Designing a minibinder for an allophanate hydrolase-related protein

A lone tryptophan lay among the leucines, arginines and small loop residues of this binding site, on an allophanate hydrolase-related protein from Pseudomonadota. All structures and outcomes described here were computed, and none was checked by experiment.

Target sequence: DRMALAVCGAHLTGQPLNGQLLARGGRLLQATRSAPRYRLYALPDGKRPAMVRDEPEGAAIAVEVWEIPSAEVGALLAAIPAPLGLGQIELADGRWVTGFICEAGGLGAATEITAWGGWRQWLAR

Starting binder, 74 residues: MSQLDELLEFEGYNKKDRKVIKKVLRRTKGLSEKERIKILAKEMNKEFGKRPLMTPEQIKNAAAVIVQFNEQQQ

Backbone model:
């Protein structure tokens, strides 16, 4: 039993935590974008992006959709530090997929990076 | 453009690097997944490790993703 997981930051291919997905039996299904209803932020530590849904002002954010064994999701969730968690992300094709989201009130001094369209794009600026 | 090409472009590999990756995947066709990953990671470290975007461990993981994704597209 496996479930899909959308990632937008440190778990993306080539990023520092991607190995966690591979170690848990993960497989990349698709590189795509969210629906155009999300804002993206860089949290103050500079190491974690935060996606927040914001209609009508959002954009389509670069994500990867992975699948991992369902048995691994609880451990992954437990390891996610505040203000991030798991919730539902709408993809550009209209599907909703579990993914990393941020509480809107948890952004603090985060820098909005929505205009860059994705975490890798921001890092490569 | 193939799904692999789209993935590599989406992930930020430039045109030269995408050609290197595709050449290795073609050259290693028929080898086991493990061997293909090892060879691709070695070549990526050789060509890409001088640009400080990824550590050797990150390159190894990226190579695994690329090989596995490519095989899914058969």
């Amino acid at each position: 039993d496996r479930m899909a997981l959308a990632v937008c930051g440190a778990h993306l291919t080539g990023q520092p935590l991607n190995g966690q997905l591979l170690a848990r039996g993960g497989r990349l299904l698709q590189a795509t974008r969210s629906a155009p209803r999300y804002r993206l932020y860089a949290l103050p530590d500079g190491k974690r992006p935060a996606m927040v849904r914001d209609e009508p002002e959002g954009a389509a954010i670069a994500v990867e959709v992975w699948e991992i064994p369902s048995a691994e999701v609880g451990a992954l969730l437990a390891a996610i530090p505040a203000p991030l968690g798991l919730g539902q992300i709408e993809l550009a094709d209209g599907r909703w997929v579990t993914g990393f989201i941020c509480e809107a009130g948890g952004l603090g001094a985060a820098t909005e990076i929505t205009a860059w369209g994705g975490w890798r794009q921001w890092l490569a600026r | 453009m193939s799904q692999l090409d789209e993935l590599l472009e989406f992930e930020g590999y430039n045109k030269k690097d995408r050609k290197v990756i595709k050449k290795v995947l073609r050259r290693t066709k028929g080898l086991s997944e493990k061997e293909r990953i090892k060879i691709l990671a070695k070549e990526m470290n050789k060509e890409f490790g001088k640009r400080p975007l990824m550590t050797p461990e990150q390159i190894k993981n990226a190579a695994a993703v690329i090989v596995q994704f490519n095989e899914q597209q058969q």

The tryptophan, target W66, belonged to a set of strands that also presented R27 through R33, A62 and E64. A loop from T13 to P16 and helical residues including L22, R120 and Q121 completed the site. The binder faced it with helix 1, helix 4 and the loop residue M54. Each trial was made on the baseline, meaning the best design up to that point, and compared with it.

Trial 1. Q58Y and Q72V changed two glutamines in binder helix 4. Q58 had rested against target Q15 and P16, while Q72 had touched target R27 and hydrogen-bonded to the backbone of L28. Computed against the baseline, the pair was strongly negative for binding and was dropped. No reliable bound arrangement emerged. Valine cannot make a side-chain hydrogen bond, and tyrosine may have crowded the target loop, but their effects could not be separated.

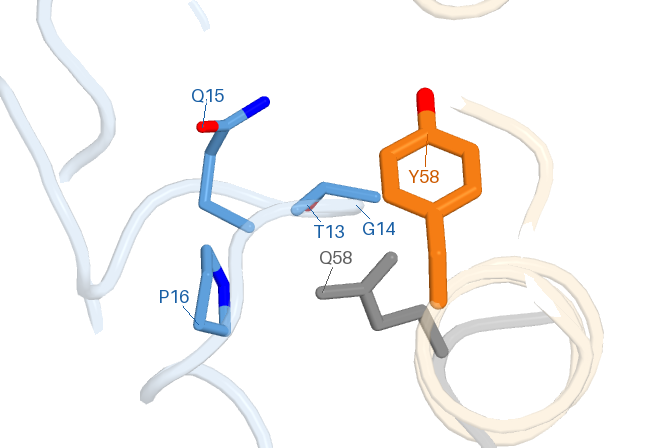
Q58Y beside target T13, G14, Q15 and P16, with the old side chain in gray, the new one in orange and target residues in blue. Here and below, any dashes link polar atoms that lie close in one sampled model; the text goes by what most predictions agree on, which may be fewer bonds.

Trial 2. N61Q lengthened a helix 4 side chain that lay against target L22. It yielded a binder predicted to grip far less firmly than the baseline, so N61 stayed. The glutamine still reached L22, but binder Q58 lost contact with target Q15 and P16. The extra methylene may have nudged the helix away from that loop, even though the amide chemistry was unchanged.

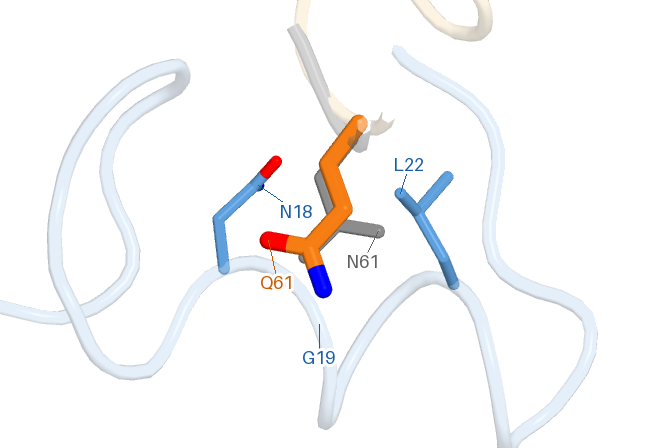
N61Q with target N18, G19 and L22.

Trial 3. Q58I put a branched hydrophobic residue in place of the glutamine touching target Q15 and P16. Carrying it, the binder was expected to attach much less firmly, and the baseline stood. Isoleucine kept both contacts and added target G14, while binder M54 lost its own contact with G14. A stiff, nonpolar side chain perhaps suited the loop's polar groups poorly, however closely it approached them.

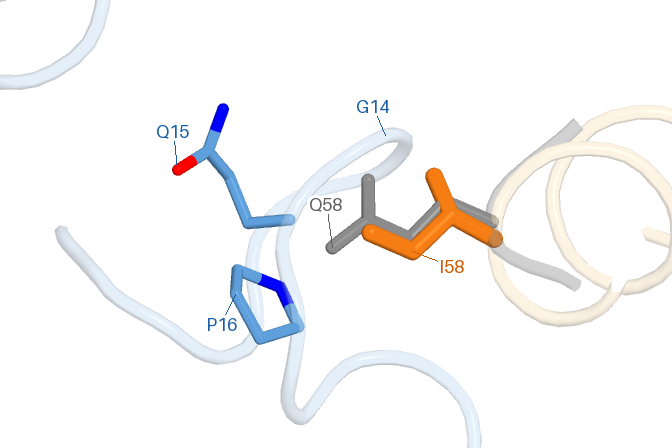
Q58I with target G14, Q15 and P16.

Trial 4. E11T replaced a helix 1 glutamate that formed a salt bridge with target R120 and sat near target E64. The predicted effect on binding was positive, and E11T entered the baseline. Threonine settled against target T13, binder L7 gained contact with target A31, and the backbone of binder F10 gained a hydrogen bond to R120. Relieving the repulsion from E64 with a compact, neutral residue probably outweighed the loss of the salt bridge.

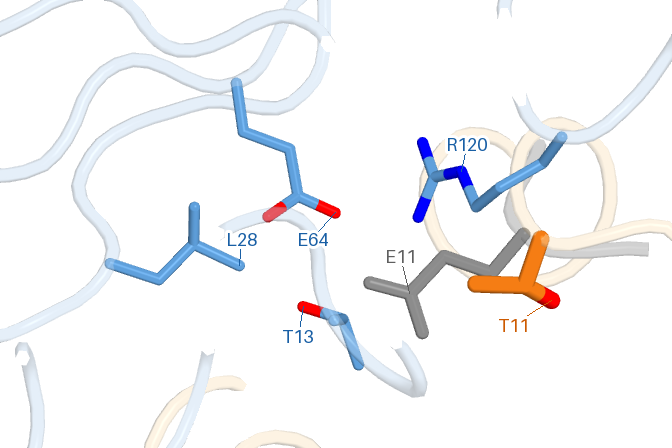
E11T among target T13, L28, E64 and R120.

Trial 5. F10K placed a lysine in helix 1, where phenylalanine had covered target A31, T32 and R33 and made backbone hydrogen bonds to R120 and Q121. It left the modelled hold far looser than the baseline's and was discarded. Of those interactions only the bond to R120 survived, and the lysine lay near the positive charge of R33. Lost packing and repulsion probably both contributed.

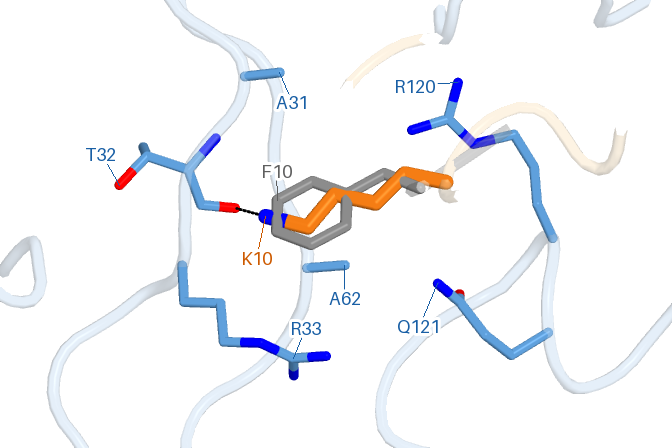
F10K with target A31, T32, R33, A62, R120 and Q121.

Trial 6. T11N exchanged the binder threonine touching target T13 for an asparagine. Against the baseline, the computed outcome was negative for binding, so T11 remained. Asparagine kept the T13 contact and both touched and hydrogen-bonded to target R120. These contacts did not explain the decline, though a new hydrogen bond does not always repay the cost of stripping water from an amide.

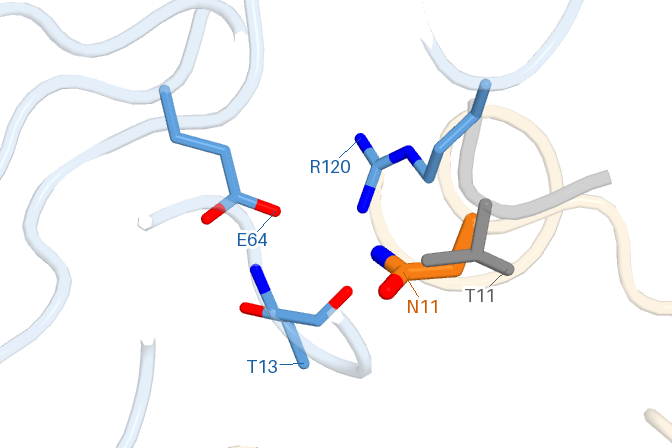
T11N near target T13, E64 and R120.

Trial 7. Q58R brought a long, positive side chain to the binder position facing target Q15 and P16. The resulting binder was predicted to grip less firmly than the baseline and was set aside. Arginine retained both contacts and hydrogen-bonded to the backbone of target G14, while binder M54 came away from G14. The cost of accommodating a longer, charged residue may have exceeded the value of that bond.

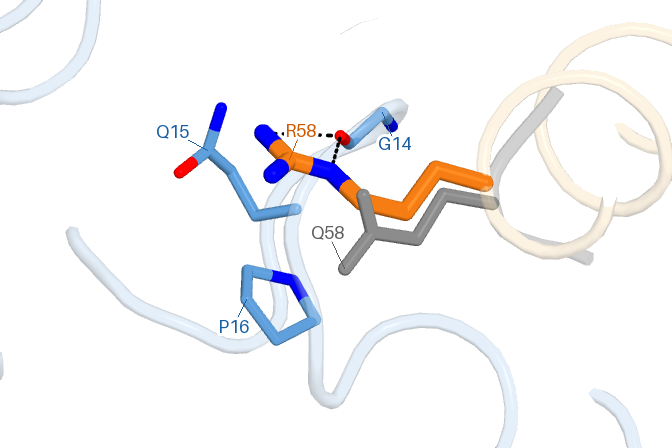
Q58R with target G14, Q15 and P16.

Trial 8. T11H and A62N altered both contacting helices. Binder T11 had leaned on target T13, and binder A62 had only grazed target T13 and G14. With both mutations, the binder was expected to attach far less firmly, and neither was kept. Histidine still touched T13 and hydrogen-bonded to target E64 and R120, while asparagine bonded to the G14 backbone. However, binder L7 lost target A31, and binder F10 lost target R33 and its backbone bond to R120. One or both larger residues may have displaced helix 1.

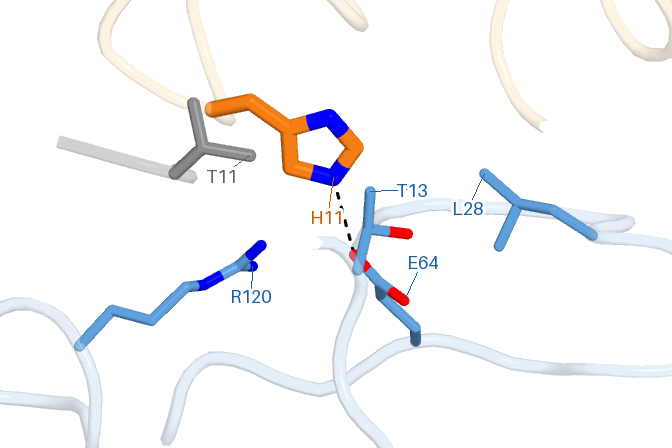
T11H among target T13, L28, E64 and R120.

Trial 9. Q58F set an aromatic ring where the binder's glutamine had met target Q15 and P16. Its predicted effect on binding was strongly negative, and Q58 stayed. The binder could not be placed on the target with confidence, so there were no new contacts to interpret. Together with the isoleucine and arginine results, this suggested that the loop preferred a flexible, neutral, polar partner.

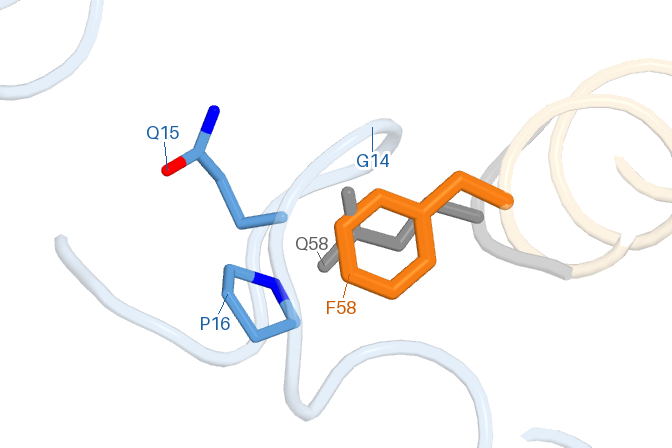
Q58F with target G14, Q15 and P16.

Trial 10. L7D substituted aspartate for the helix 1 leucine lying against target L28 and A31. This left the modelled hold much looser than the baseline's, and L7 was retained. No dependable complex was predicted. A short, charged side chain would probably have given up the leucine's hydrophobic packing, and aspartate also tends to destabilize helices.

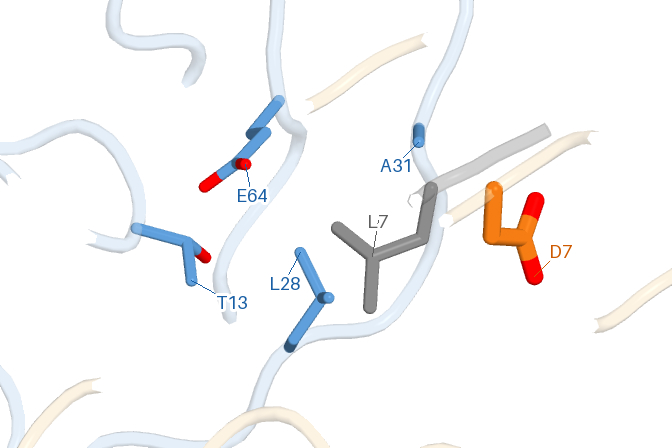
L7D laid onto the earlier design's pose, with target T13, L28, A31 and E64.

Trial 11. M54Q changed the binder loop methionine that rested on target G14. Computed against the baseline, it was positive for binding and was carried forward alongside E11T. Glutamine only brushed G14, so the contacts offered no clear explanation. A polar side chain may simply have been better suited to this lightly engaged position.

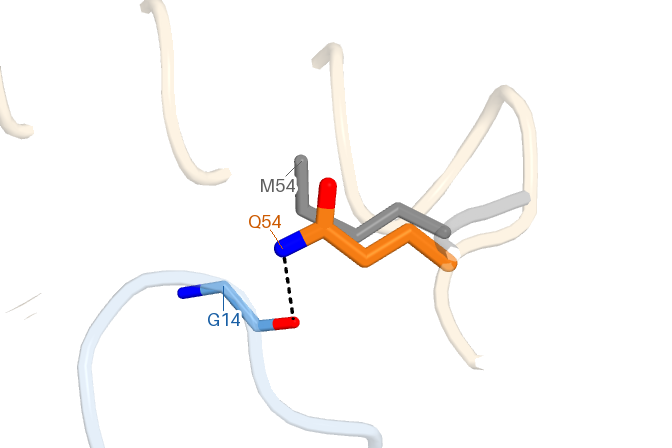
M54Q beside target G14.

Trial 12. F10Y added a hydroxyl to the binder ring that, in this baseline, contacted target A31, T32, R33 and A62. It yielded a binder predicted to grip about as firmly, so the baseline kept F10. Tyrosine preserved the A31 and T32 contacts and the backbone hydrogen bonds to target R120 and Q121, but no longer met R33 or A62. The preserved interactions were perhaps the more important ones.

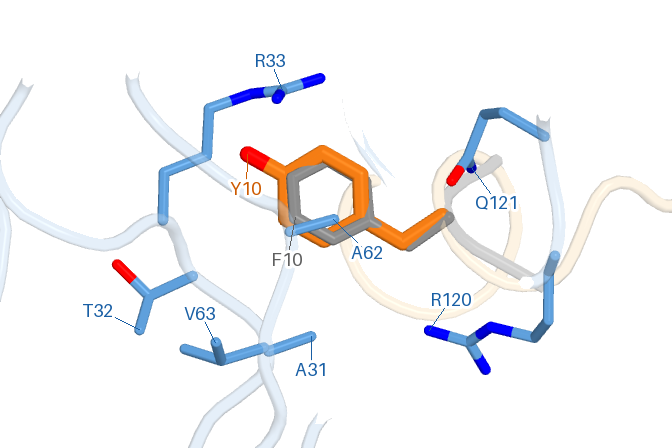
F10Y with target A31, T32, R33, A62, R120 and Q121.

Trial 13. F10Y returned together with F69Q in helix 4. Binder F10 had lain across target A31, T32, R33 and A62, and binder F69 against target L28. Carrying the pair, the binder was expected to attach less firmly, and both were dropped. Tyrosine kept the phenylalanine's contacts and added a hydrogen bond to R33, while glutamine still touched L28. Because F10Y alone had been neutral, F69Q was the likelier cause, an amide being a poorer partner for leucine than an aromatic ring.

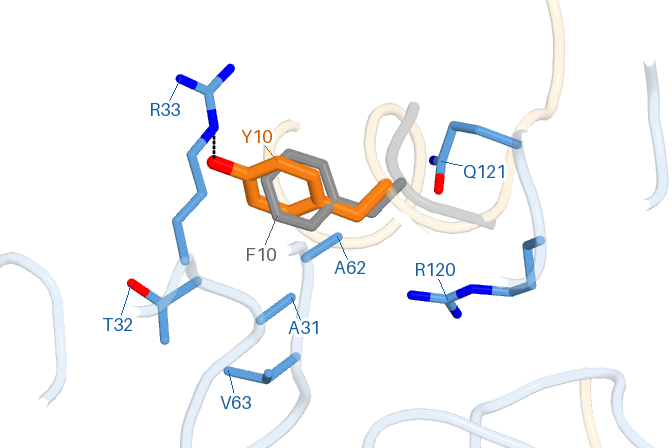
F10Y in the double mutant, with target A31, T32, R33, A62, R120 and Q121.

Trial 14. F10D swapped the binder ring covering target A31, T32, R33 and A62 for a small acid. The predicted effect on binding was sharply negative, and the baseline was unchanged. No trustworthy placement was found. Although aspartate could in principle pair with R33, both charges had now fared badly here, which pointed to a need for nonpolar bulk.

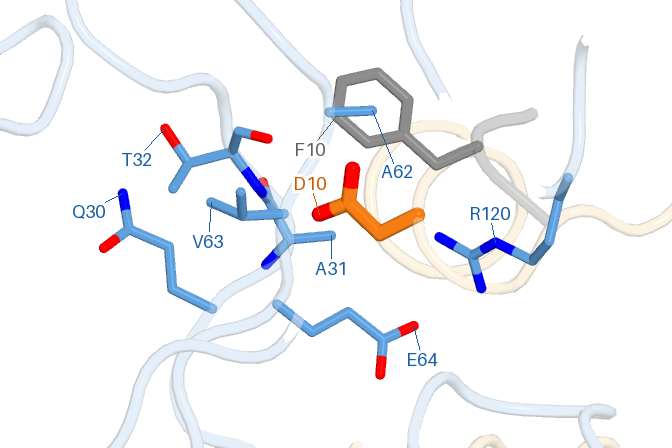
F10D laid onto the earlier design's pose, with target A31, T32, A62, E64 and R120.

Trial 15. V65Q replaced the helix 4 valine nestled among target T13, L22, L28 and W66. It left the computed hold far looser than the baseline's, so V65 stayed. The bound arrangement became uncertain. Glutamine was probably too long, too polar or both for this largely hydrophobic patch.

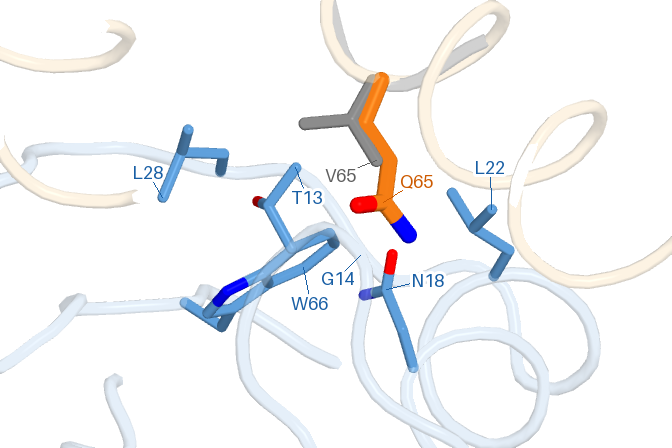
V65Q laid onto the earlier design's pose, with target T13, L22, L28 and W66.

Trial 16. E6M and F10L changed neighbouring turns of binder helix 1. E6 had scarcely reached target A31, whereas F10 had contacted target A31, T32, R33 and A62. The computed outcome against the baseline was positive for binding, and both were adopted. Methionine packed against A31, and leucine kept A31, T32 and A62 along with the backbone bonds to target R120 and Q121. Binder F69 also gained target Q30. The two aliphatic residues may have covered the strand surface better, but neither was tested alone.

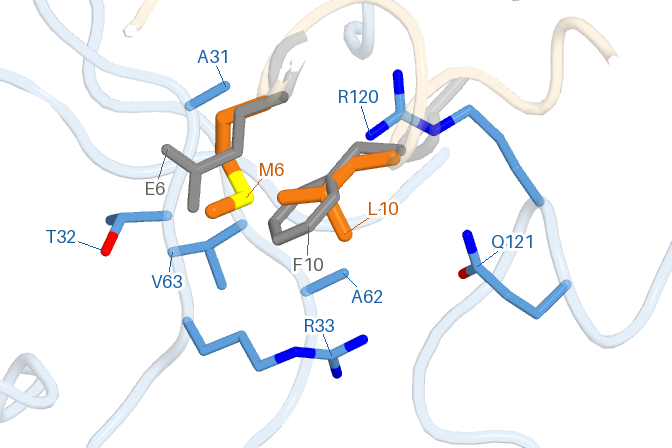
F10L and E6M with target A31, T32, R33, A62, R120 and Q121.

Trial 17. A62Q and V65K lengthened two side chains in helix 4. Binder A62 had lightly touched target T13, G14 and N18, and binder V65 had sat against target T13, L22, L28 and W66. The pair yielded a binder predicted to grip far less firmly than the baseline and was not kept. No convincing complex emerged. Burying a lysine near W66 was a plausible cause, consistent with V65Q, although A62Q could also have contributed.

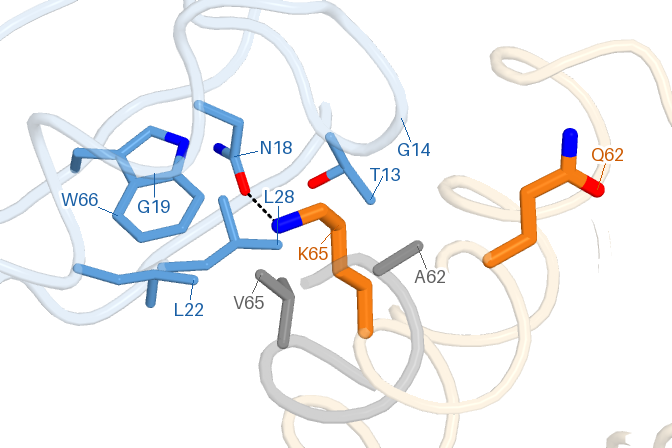
V65K and A62Q laid onto the earlier design's pose, with target T13, G14, N18, L22, L28 and W66.

The best design overall came from trial 16 and carried E6M, F10L, E11T and M54Q. It was predicted to bind far better than the starting design, and its interface was modelled with confidence.

Final sequence: MSQLDMLLELTGYNKKDRKVIKKVLRRTKGLSEKERIKILAKEMNKEFGKRPLQTPEQIKNAAAVIVQFNEQQQ

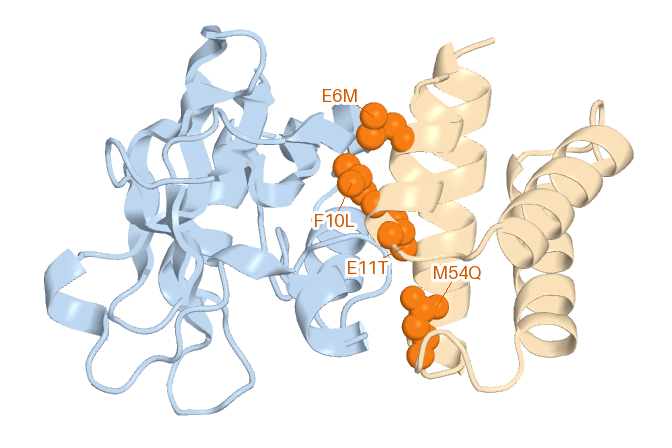
The whole final complex, with the target in pale blue, the binder in pale orange and the side chains that differ from the start as orange spheres.

For this target, the predictions favored hydrophobic contacts from both helices. On helix 4, a compact V65 met target T13, L22, L28 and W66, with F69 against L28 and Q30. On helix 1, M6, L7 and L10 gathered around target A31. Binder position 10 accepted phenylalanine, tyrosine or, alongside M6, leucine, while its backbone bonded to target R120 and Q121.

Around these contacts, the predictions favored neutral polar residues of the appropriate size. Threonine did best at binder position 11, touching target T13 and, in the final model, hydrogen-bonding to R120. Glutamines at binder positions 54 and 58 suited the target loop, and asparagine at 61 suited target L22. Binder Q72 kept its bond to the target L28 backbone, though its value was never tested alone. The predictions argued against an acid at binder position 7 or 11, either charge at 10, hydrophobic residues or arginine at 58, a longer amide at 61, and long polar residues at 65 and probably 69. Extra hydrogen bonds were no guarantee of better predicted binding, particularly when existing packing was lost.